# Fitting a two-helix minibinder to a Sedimenticola PilZ-domain protein

The site posed a mixed chemical problem: a helical surface rich in leucine and valine, with acidic and basic side chains crowded toward one end. A binder had to cover the greasy part without stranding those charges. The target was a cyclic di-GMP receptor protein from Sedimenticola with an atypical PilZ domain, and the binder was a 69-residue minibinder.

Target sequence: MRERSSGVSYQGKMMIAWCDASNTVSADLTNLNERNARLLKALLLSQESHRDLSEETSDLMRVEAKLDLLLDMVSQFLQQQSQASVEADVVLWSEGISWSVLTNPLPGNNQRLWLSLYIDADLTQPLKLLVQVTAVHQRHGRTEVEAEFIGLDEQVMDLLGKFVFRQHRRFIAQQKALKRMDAE

Starting design: HLPNLSRSERKEIIKFLDEALDDLIRILAAWPKNPDGVDIDEFYEVLLTLAEVRFVFRLVRENAERQRQ

Co-folded model of the target and the binder:
Amino acid sequence: MRERSSGVSYQGKMMIAWCDASNTVSADLTNLNERNARLLKALLLSQESHRDLSEETSDLMRVEAKLDLLLDMVSQFLQQQSQASVEADVVLWSEGISWSVLTNPLPGNNQRLWLSLYIDADLTQPLKLLVQVTAVHQRHGRTEVEAEFIGLDEQVMDLLGKFVFRQHRRFIAQQKALKRMDAE
Amino acid sequence: HLPNLSRSERKEIIKFLDEALDDLIRILAAWPKNPDGVDIDEFYEVLLTLAEVRFVFRLVRENAERQRQ
């Protein structure tokens, strides 16, 4: 497992799917990087706090909800043609990922995989990531898979790092809020 | 650089987006449950339209937020 730099990682439950990628040539990654960047940009923009519920804000929220519904409907068609996703305990950092599941079959060490990662419950489109498995461990009836990203361009790496950093800050803020409630 | 939009202009664009999304919802709701029956060209046209709606929505939201300063 790659050691996390400065403790900046996201830990949580995500829907994930994978399949073998041994036939993939690295030159085909340009369109994938562009798609992943668009999704990450949309996610980062959508995470801004709502400030009040003016008529305009309410209208924008309604339009956004319909947009999210349509994206979910499209995603359902795509998932019917792909491998079923499963919920996993995920640790995500800018250069890699680990996940823990009960499901077999297991990926092999050094195997290349296409990974579909649903990084937000409200987004219906997964990130599509090429990874190389670096370790597989079995512990307490669960399989823990560690992998490194392959072929991310600089923009995707930056956006993913920003996502991870924001999730880390949200976790810290949540822990501080819980401590204040307990002290009262 | 985003263009400045009046509140009235944003309201018109938001209404257009709302109506376009209703149309897309009706189209997708009429699709068969099994993807085999969906025309691939129609599927890609829906994706393109959805991407365009998303882009315009983002511009309007950013414009609205900028004008709250």

All structures and binding effects here were computed, and however plausible, none was measured.

At the start, both binder helices lay against the target's nonpolar stripe from L60 to L78. Binder R10, D18, D22 and R61 formed salt bridges around it. Each round edited the working design, meaning the best so far, and edits were carried forward only when they improved on it.

## Round 1: L to E at position 21, F to N at position 57, R to E at position 61

Relative to the starting design, this variant was predicted to bind far worse. No reliable pose emerged. Binder L21 had covered target V63, K66, L67 and L70, while binder F57 had covered target L60, V63 and E64. Making both polar probably cost hydrophobic burial, and the new glutamate at 61 replaced a salt bridge to target E64 with a like charge.

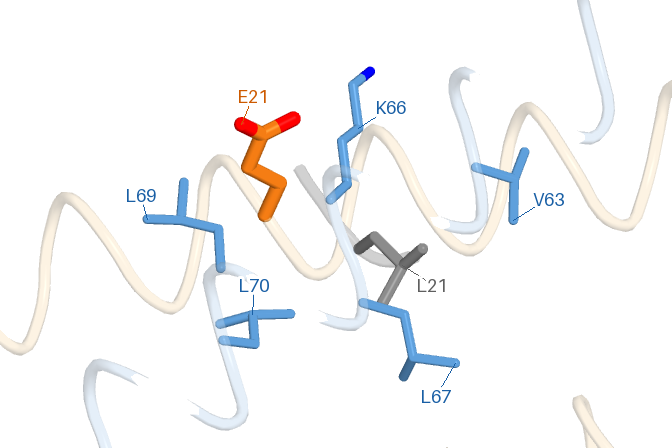
L to E at position 21, overlaid on the earlier pose near V63, K66, L67 and L70, with the old side chain gray, the new one orange and target residues blue. Each close-up shows one of several predicted models, with close polar atoms joined by dashes; the text counts only contacts that most of the models share.

## Round 2: A to N at position 29, P to N at position 32, K to R at position 33

With these edits included, the binder was expected to far outbind the starting design. The old residues had only grazed the target. Binder N29 now hydrogen-bonded to the backbone of target D122 and T124, binder N32 also hydrogen-bonded to T124, and binder R33 rested against it. Asparagine both donates and accepts hydrogen bonds, which likely suited this exposed loop. All three edits entered the working design.

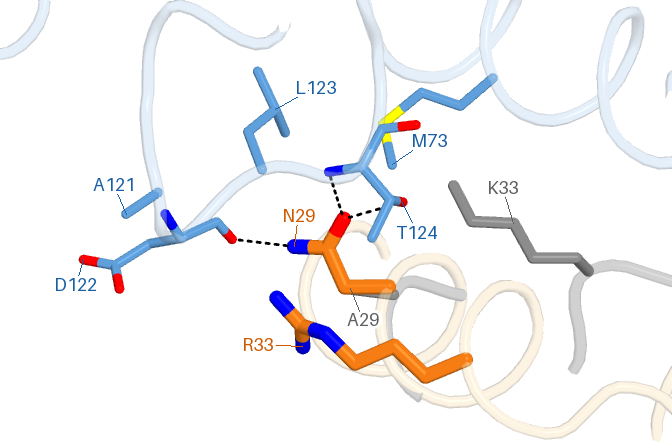
A to N at position 29 and K to R at position 33 near target M73 and A121 to T124, with the old binder overlaid on the new pose.

## Round 3: K to G at position 11, L to I at position 24, I to V at position 25

Introducing these edits gave much looser predicted binding. Glycine gave up the salt bridge to target E55. Binder I24 still met target L70, but the shorter V25 kept only L70, losing target K66 and M73. Thinner packing and glycine's poor helix propensity may both have contributed.

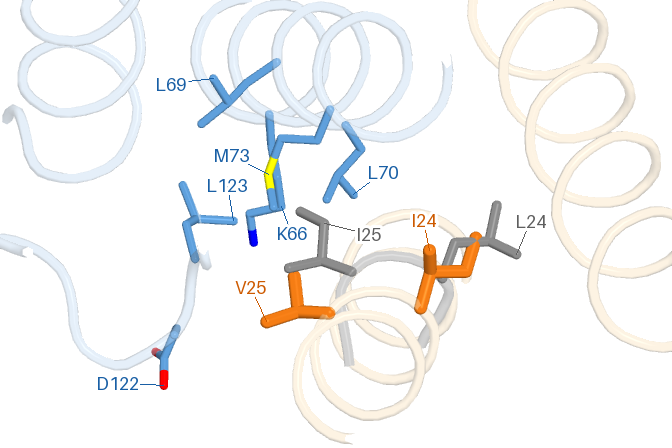
I to V at position 25 and L to I at position 24 near target K66, L70 and M73.

## Round 4: D to E at position 18, L to M at position 21, D to G at position 22

Against the working design, this set was predicted to bind far worse. Binder E18 kept the salt bridges to target R62 and K66, and binder M21 retained leucine's partners while adding target L70. Glycine at 22, however, lost its bridge to K66 and may have loosened the helix. Farther along, binder N29 lost its bond to the target D122 backbone.

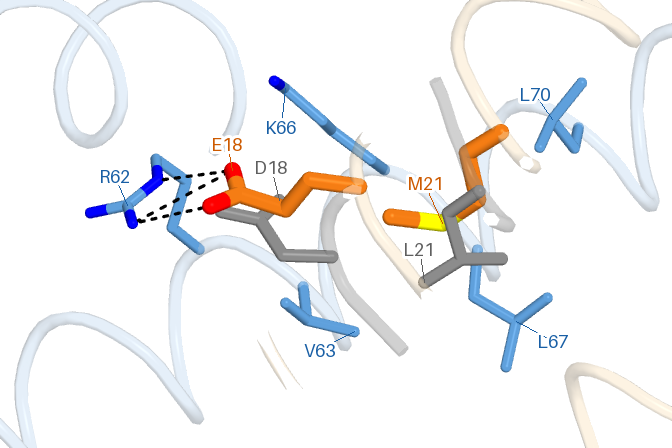
L to M at position 21 and D to E at position 18 near target R62, V63, K66 and L70.

## Round 5: R to N at position 10, L to F at position 28, R to K at position 54

Carrying these edits, the binder was expected to track the working design closely. Binder N10 gave up the salt bridge to target E56, suggesting that this pair mattered little. Binder F28 lost target M73 but still covered L70, V74 and F77, and lysine at 54 met target L67 as arginine had.

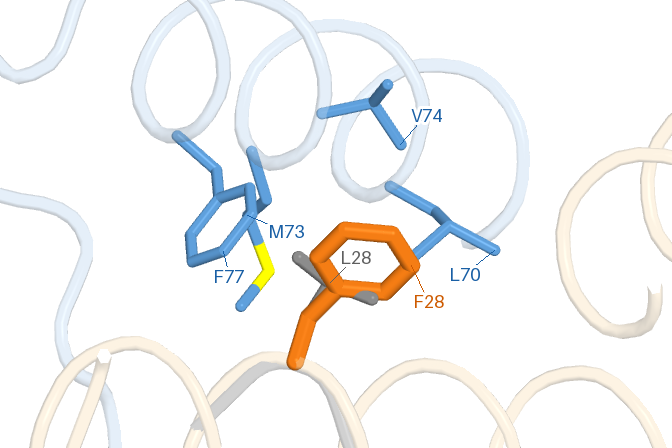
L to F at position 28 near target L70, M73, V74 and F77.

## Round 6: R to L at position 10, L to F at position 21, L to F at position 50

This combination gave looser predicted binding. Binder L10 left target E56, though binder R7 picked up that salt bridge. The phenylalanines each reached farther, 21 to target L70 and 50 to target L67, while binder L28 lost target L70 and F77. The added bulk may have disturbed the neighboring fit.

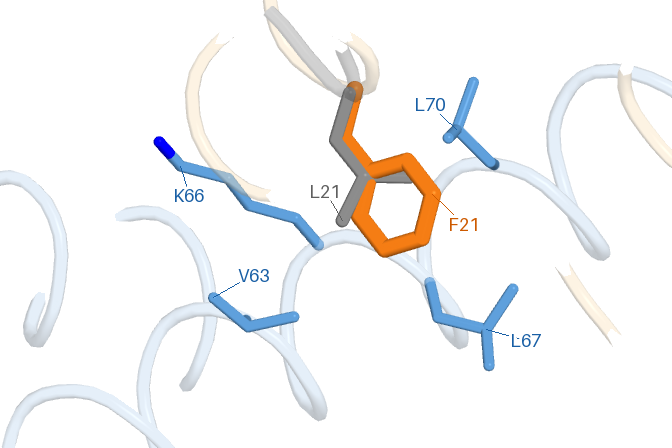
L to F at position 21 near target V63, K66, L67 and L70.

## Round 7: R to H at position 10, N to I at position 29

Relative to the working design, this pair was predicted to bind far worse. The binder could not be placed with confidence. Isoleucine's side chain cannot make the hydrogen bonds that binder N29 had offered target D122 and T124. Since losing the salt bridge at 10 had been tolerated in round 5, position 29 was the likelier cause.

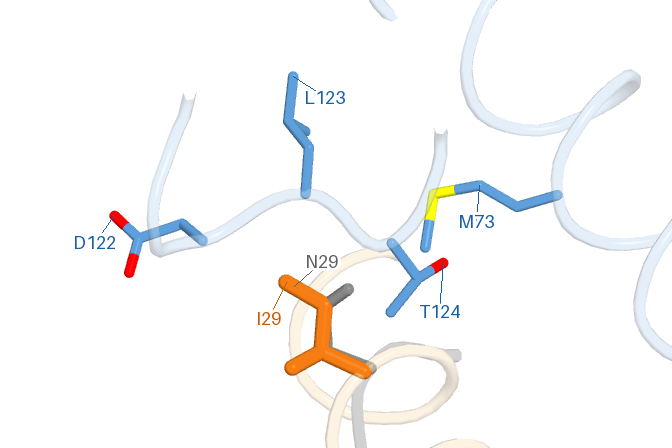
N to I at position 29 near target M73, D122, L123 and T124.

## Round 8: K to G at position 11, I to M at position 14, R to V at position 61

With these edits in place, the binder was expected to fall far short of the working design. Binder M14 added target V63 to its contacts with D59 and L60, but the salt bridges from 11 to target E55 and from 61 to target E64 vanished. Glycine and valine also favor helices less than the residues they replaced, so the cost may have been partly structural.

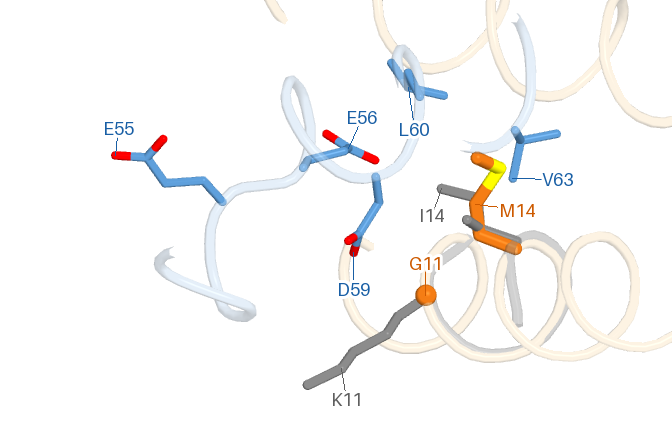
I to M at position 14 and K to G at position 11 near target E55, D59, L60 and V63.

## Round 9: L to I at position 28, V to F at position 46

Introducing this pair gave tighter predicted binding. Binder I28 kept leucine's partners, target L70, M73, V74 and F77. Valine at 46 had made no lasting contact, whereas phenylalanine reached target V74. That extra nonpolar cover was a plausible source of the gain, though it was not tested alone. Both edits were carried forward.

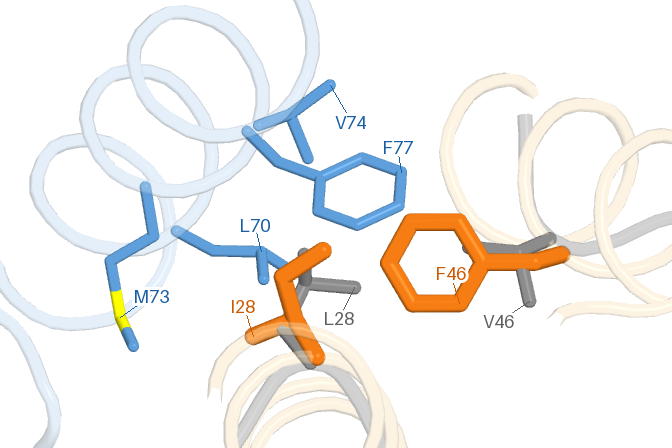
L to I at position 28 and V to F at position 46 near target L70, M73, V74 and F77.

## Round 10: L to Y at position 47, R to F at position 68

Compared with the working design, this variant was predicted to bind far worse. Binder L47 had only brushed target V74, and tyrosine made no lasting contact. Phenylalanine at 68 lost the hydrogen bond to target T57, and binder F57 slipped off target L60. These small changes did not clearly explain so large a drop.

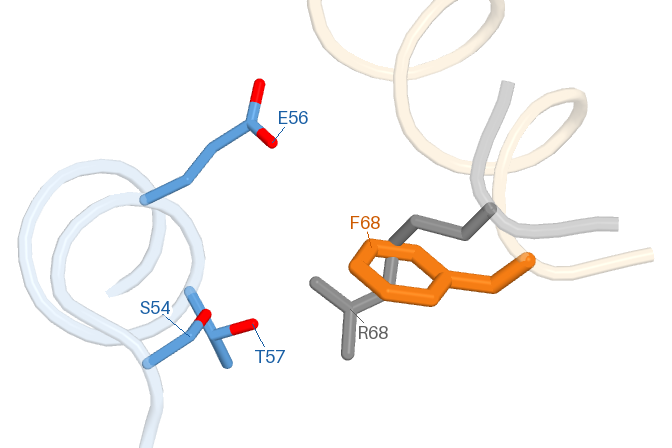
R to F at position 68 near target S54, E56 and T57.

## Round 11: N to S at position 29, R to K at position 33, F to Y at position 57

So edited, the binder was expected to underperform the working design. Serine at 29 lost the hydrogen bonds to target D122 and T124, probably being too short, while lysine at 33 still met T124. Binder Y57 added target L67 to its contacts, but nearby binder R61 lost its salt bridge to target E64.

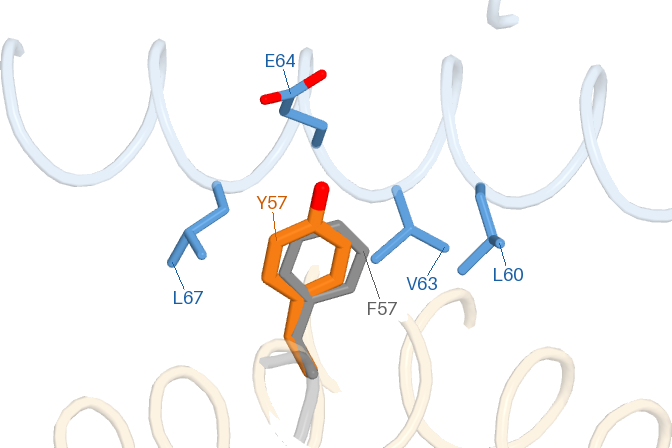
F to Y at position 57 near target L60, V63, E64 and L67.

## Round 12: R to K at position 54, R to Q at position 68

These edits left predicted binding steady. Binder K54 stayed against target L67, and binder Q68 gave up the hydrogen bond to target T57. That bond therefore seemed dispensable, and its loss alone was unlikely to explain round 10.

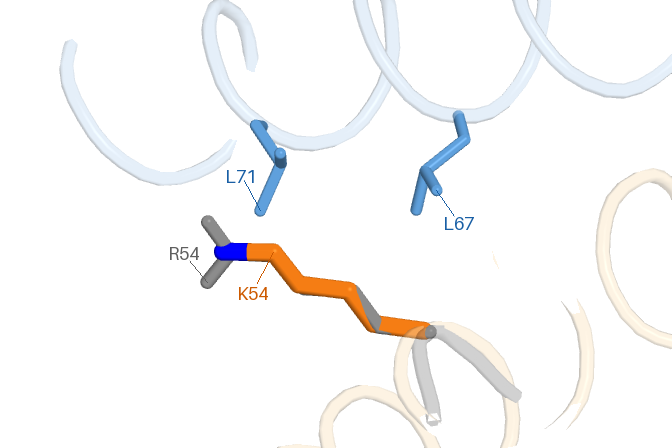
R to K at position 54 near target L67 and L71.

## Round 13: L to W at position 21, D to Q at position 22, W to V at position 31

Relative to the working design, this set was predicted to bind far worse. It yielded no dependable pose. Tryptophan may have been too large for binder L21's place against target V63, K66 and L67. The other edits removed the charge paired with target K66 and the ring that had met target F77.

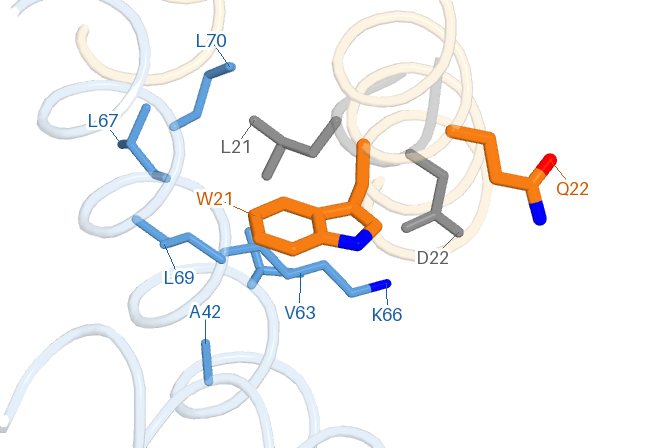
L to W at position 21 and D to Q at position 22, overlaid on the earlier pose near target V63, K66, L67 and L70.

## Round 14: K to F at position 11, P to D at position 35, R to E at position 54

With these edits included, the binder was expected to match the working design. Binder F11 traded the salt bridge to target E55 for contact with target L53, so charge at 11 appeared optional. Binder D35 lost only a glancing contact with target F77. Binder E54 still met target L67, presumably through the carbon stem it shares with arginine.

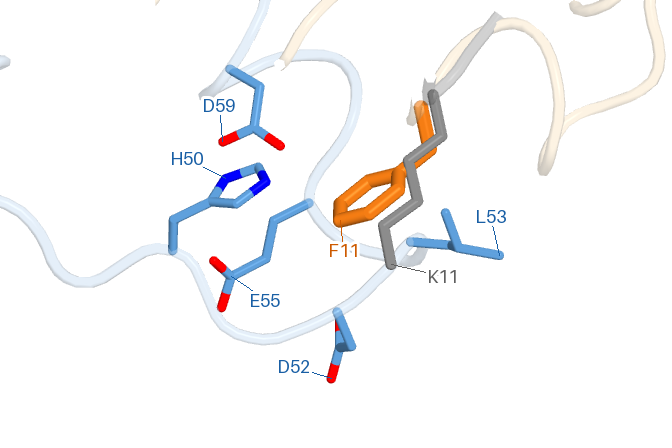
K to F at position 11 near target L53, E55 and D59.

## Round 15: N to Q at position 29, R to Y at position 54, F to Q at position 57

Making these edits gave much looser predicted binding. Binder Q29 touched target M73 and T124 without asparagine's hydrogen bonds, and binder N32 also let go of T124. Binder Q57 hydrogen-bonded to target E64 but left L60 and V63, while binder Y54 stayed on target L67. Both the loop grip and the nonpolar cover thus appeared weakened.

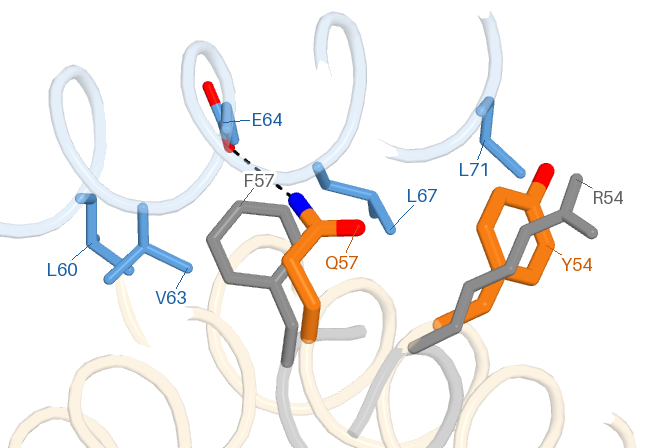
F to Q at position 57 and R to Y at position 54 near target L60, V63, E64 and L67.

## Round 16: L to V at position 17, L to R at position 24, R to F at position 54

Against the working design, this variant was predicted to bind better. The edited positions kept their partners: 17 skimmed target V63, 24 met target L70 and 54 met target L67. Elsewhere, small gains and losses were mixed, so the contacts did not explain the improvement. Phenylalanine may have suited L67 better than a charged chain. All three edits were kept.

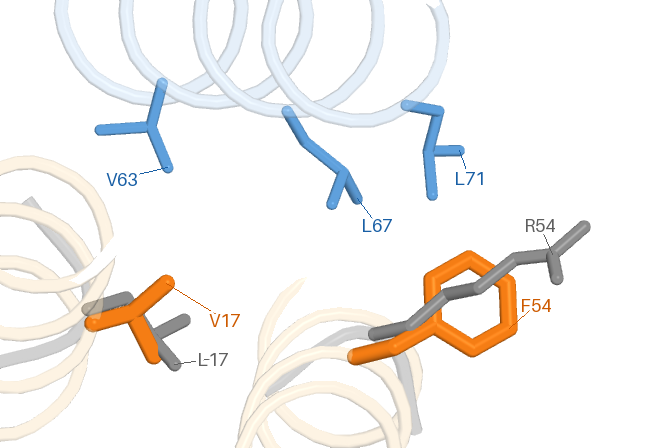
R to F at position 54 and L to V at position 17 near target V63, L67 and L71.

## Round 17: L to I at position 21, R to K at position 61

Carrying this pair, the binder was expected to stay level with the working design. Binder I21 kept target K66 and L67 and added L70, and binder K61 preserved the salt bridge to target E64. Similar size at one position and the same charge at the other apparently sufficed.

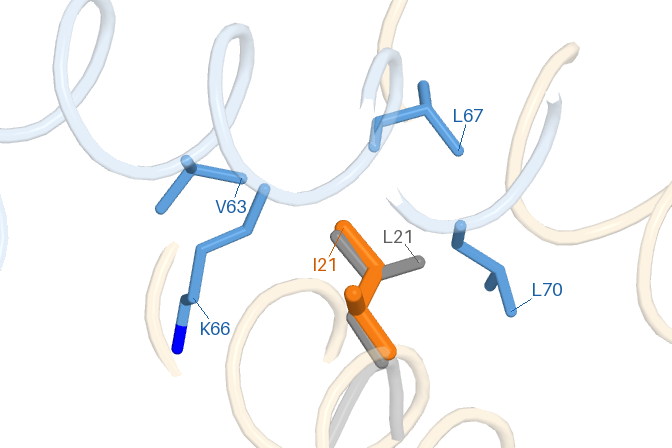
L to I at position 21 near target V63, K66, L67 and L70.

## Round 18: K to D at position 11, L to I at position 21, I to N at position 28

Introducing these edits gave much looser predicted binding. No trustworthy pose was found. Isoleucine at 21 had just been tolerated, which pointed to the other edits. Binder D11 would have set an acid near target E55, and binder N28 a polar amide against target M73, V74 and F77.

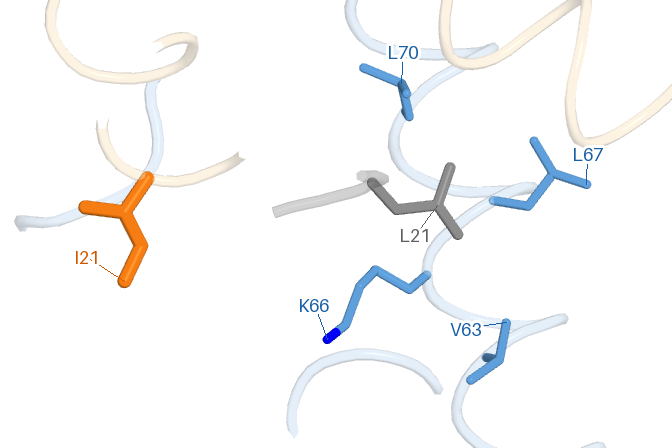
L to I at position 21, overlaid on the earlier pose near target V63, K66, L67 and L70.

## The final design and what the target wants

The best design came from round 16 and combined the edits of rounds 2, 9 and 16. It had a confidently modelled interface and was predicted to bind far better than the start.

Final design: HLPNLSRSERKEIIKFVDEALDDRIRIINAWNRNPDGVDIDEFYEFLLTLAEVFFVFRLVRENAERQRQ

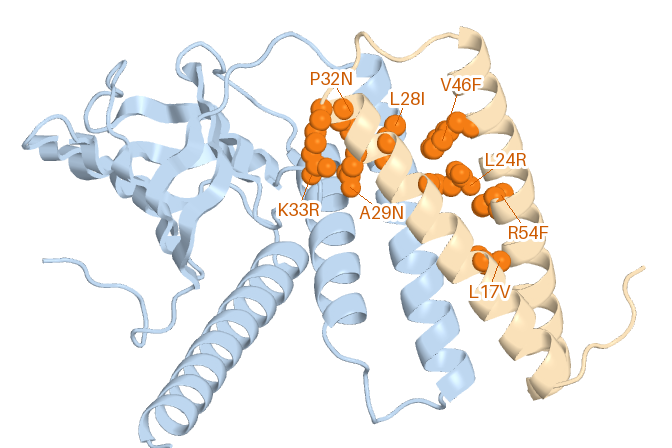
The whole final complex, with the target pale blue, the binder pale orange and side chains differing from the start as orange spheres.

The predictions favored a nonpolar core with a polar grip on the target's A121 to T124 loop. That grip came from binder N29, N32 and R33. Every variant that replaced N29, whether with isoleucine, serine or glutamine, fared worse, although each carried other edits.

Along the target helix, the predictions favored leucine or isoleucine at binder 21, isoleucine at 25 and a hydrophobe at 28. Phenylalanines at binder 46, 54 and 57 covered target V74, L67 and the L60 and V63 patch, though 54 also tolerated charged chains. Acids at binder 18 and 22 suited target R62 and K66, and arginine or lysine at 61 suited target E64. The outlying contacts at binder 10, 11 and 68 looked negotiable.

Since edits always came in groups, the features to avoid remained inferences: glycine within the first helix, aromatic bulk at 21, polar replacements for the hydrophobes at 21, 28 or 57, and acids facing the target's glutamates.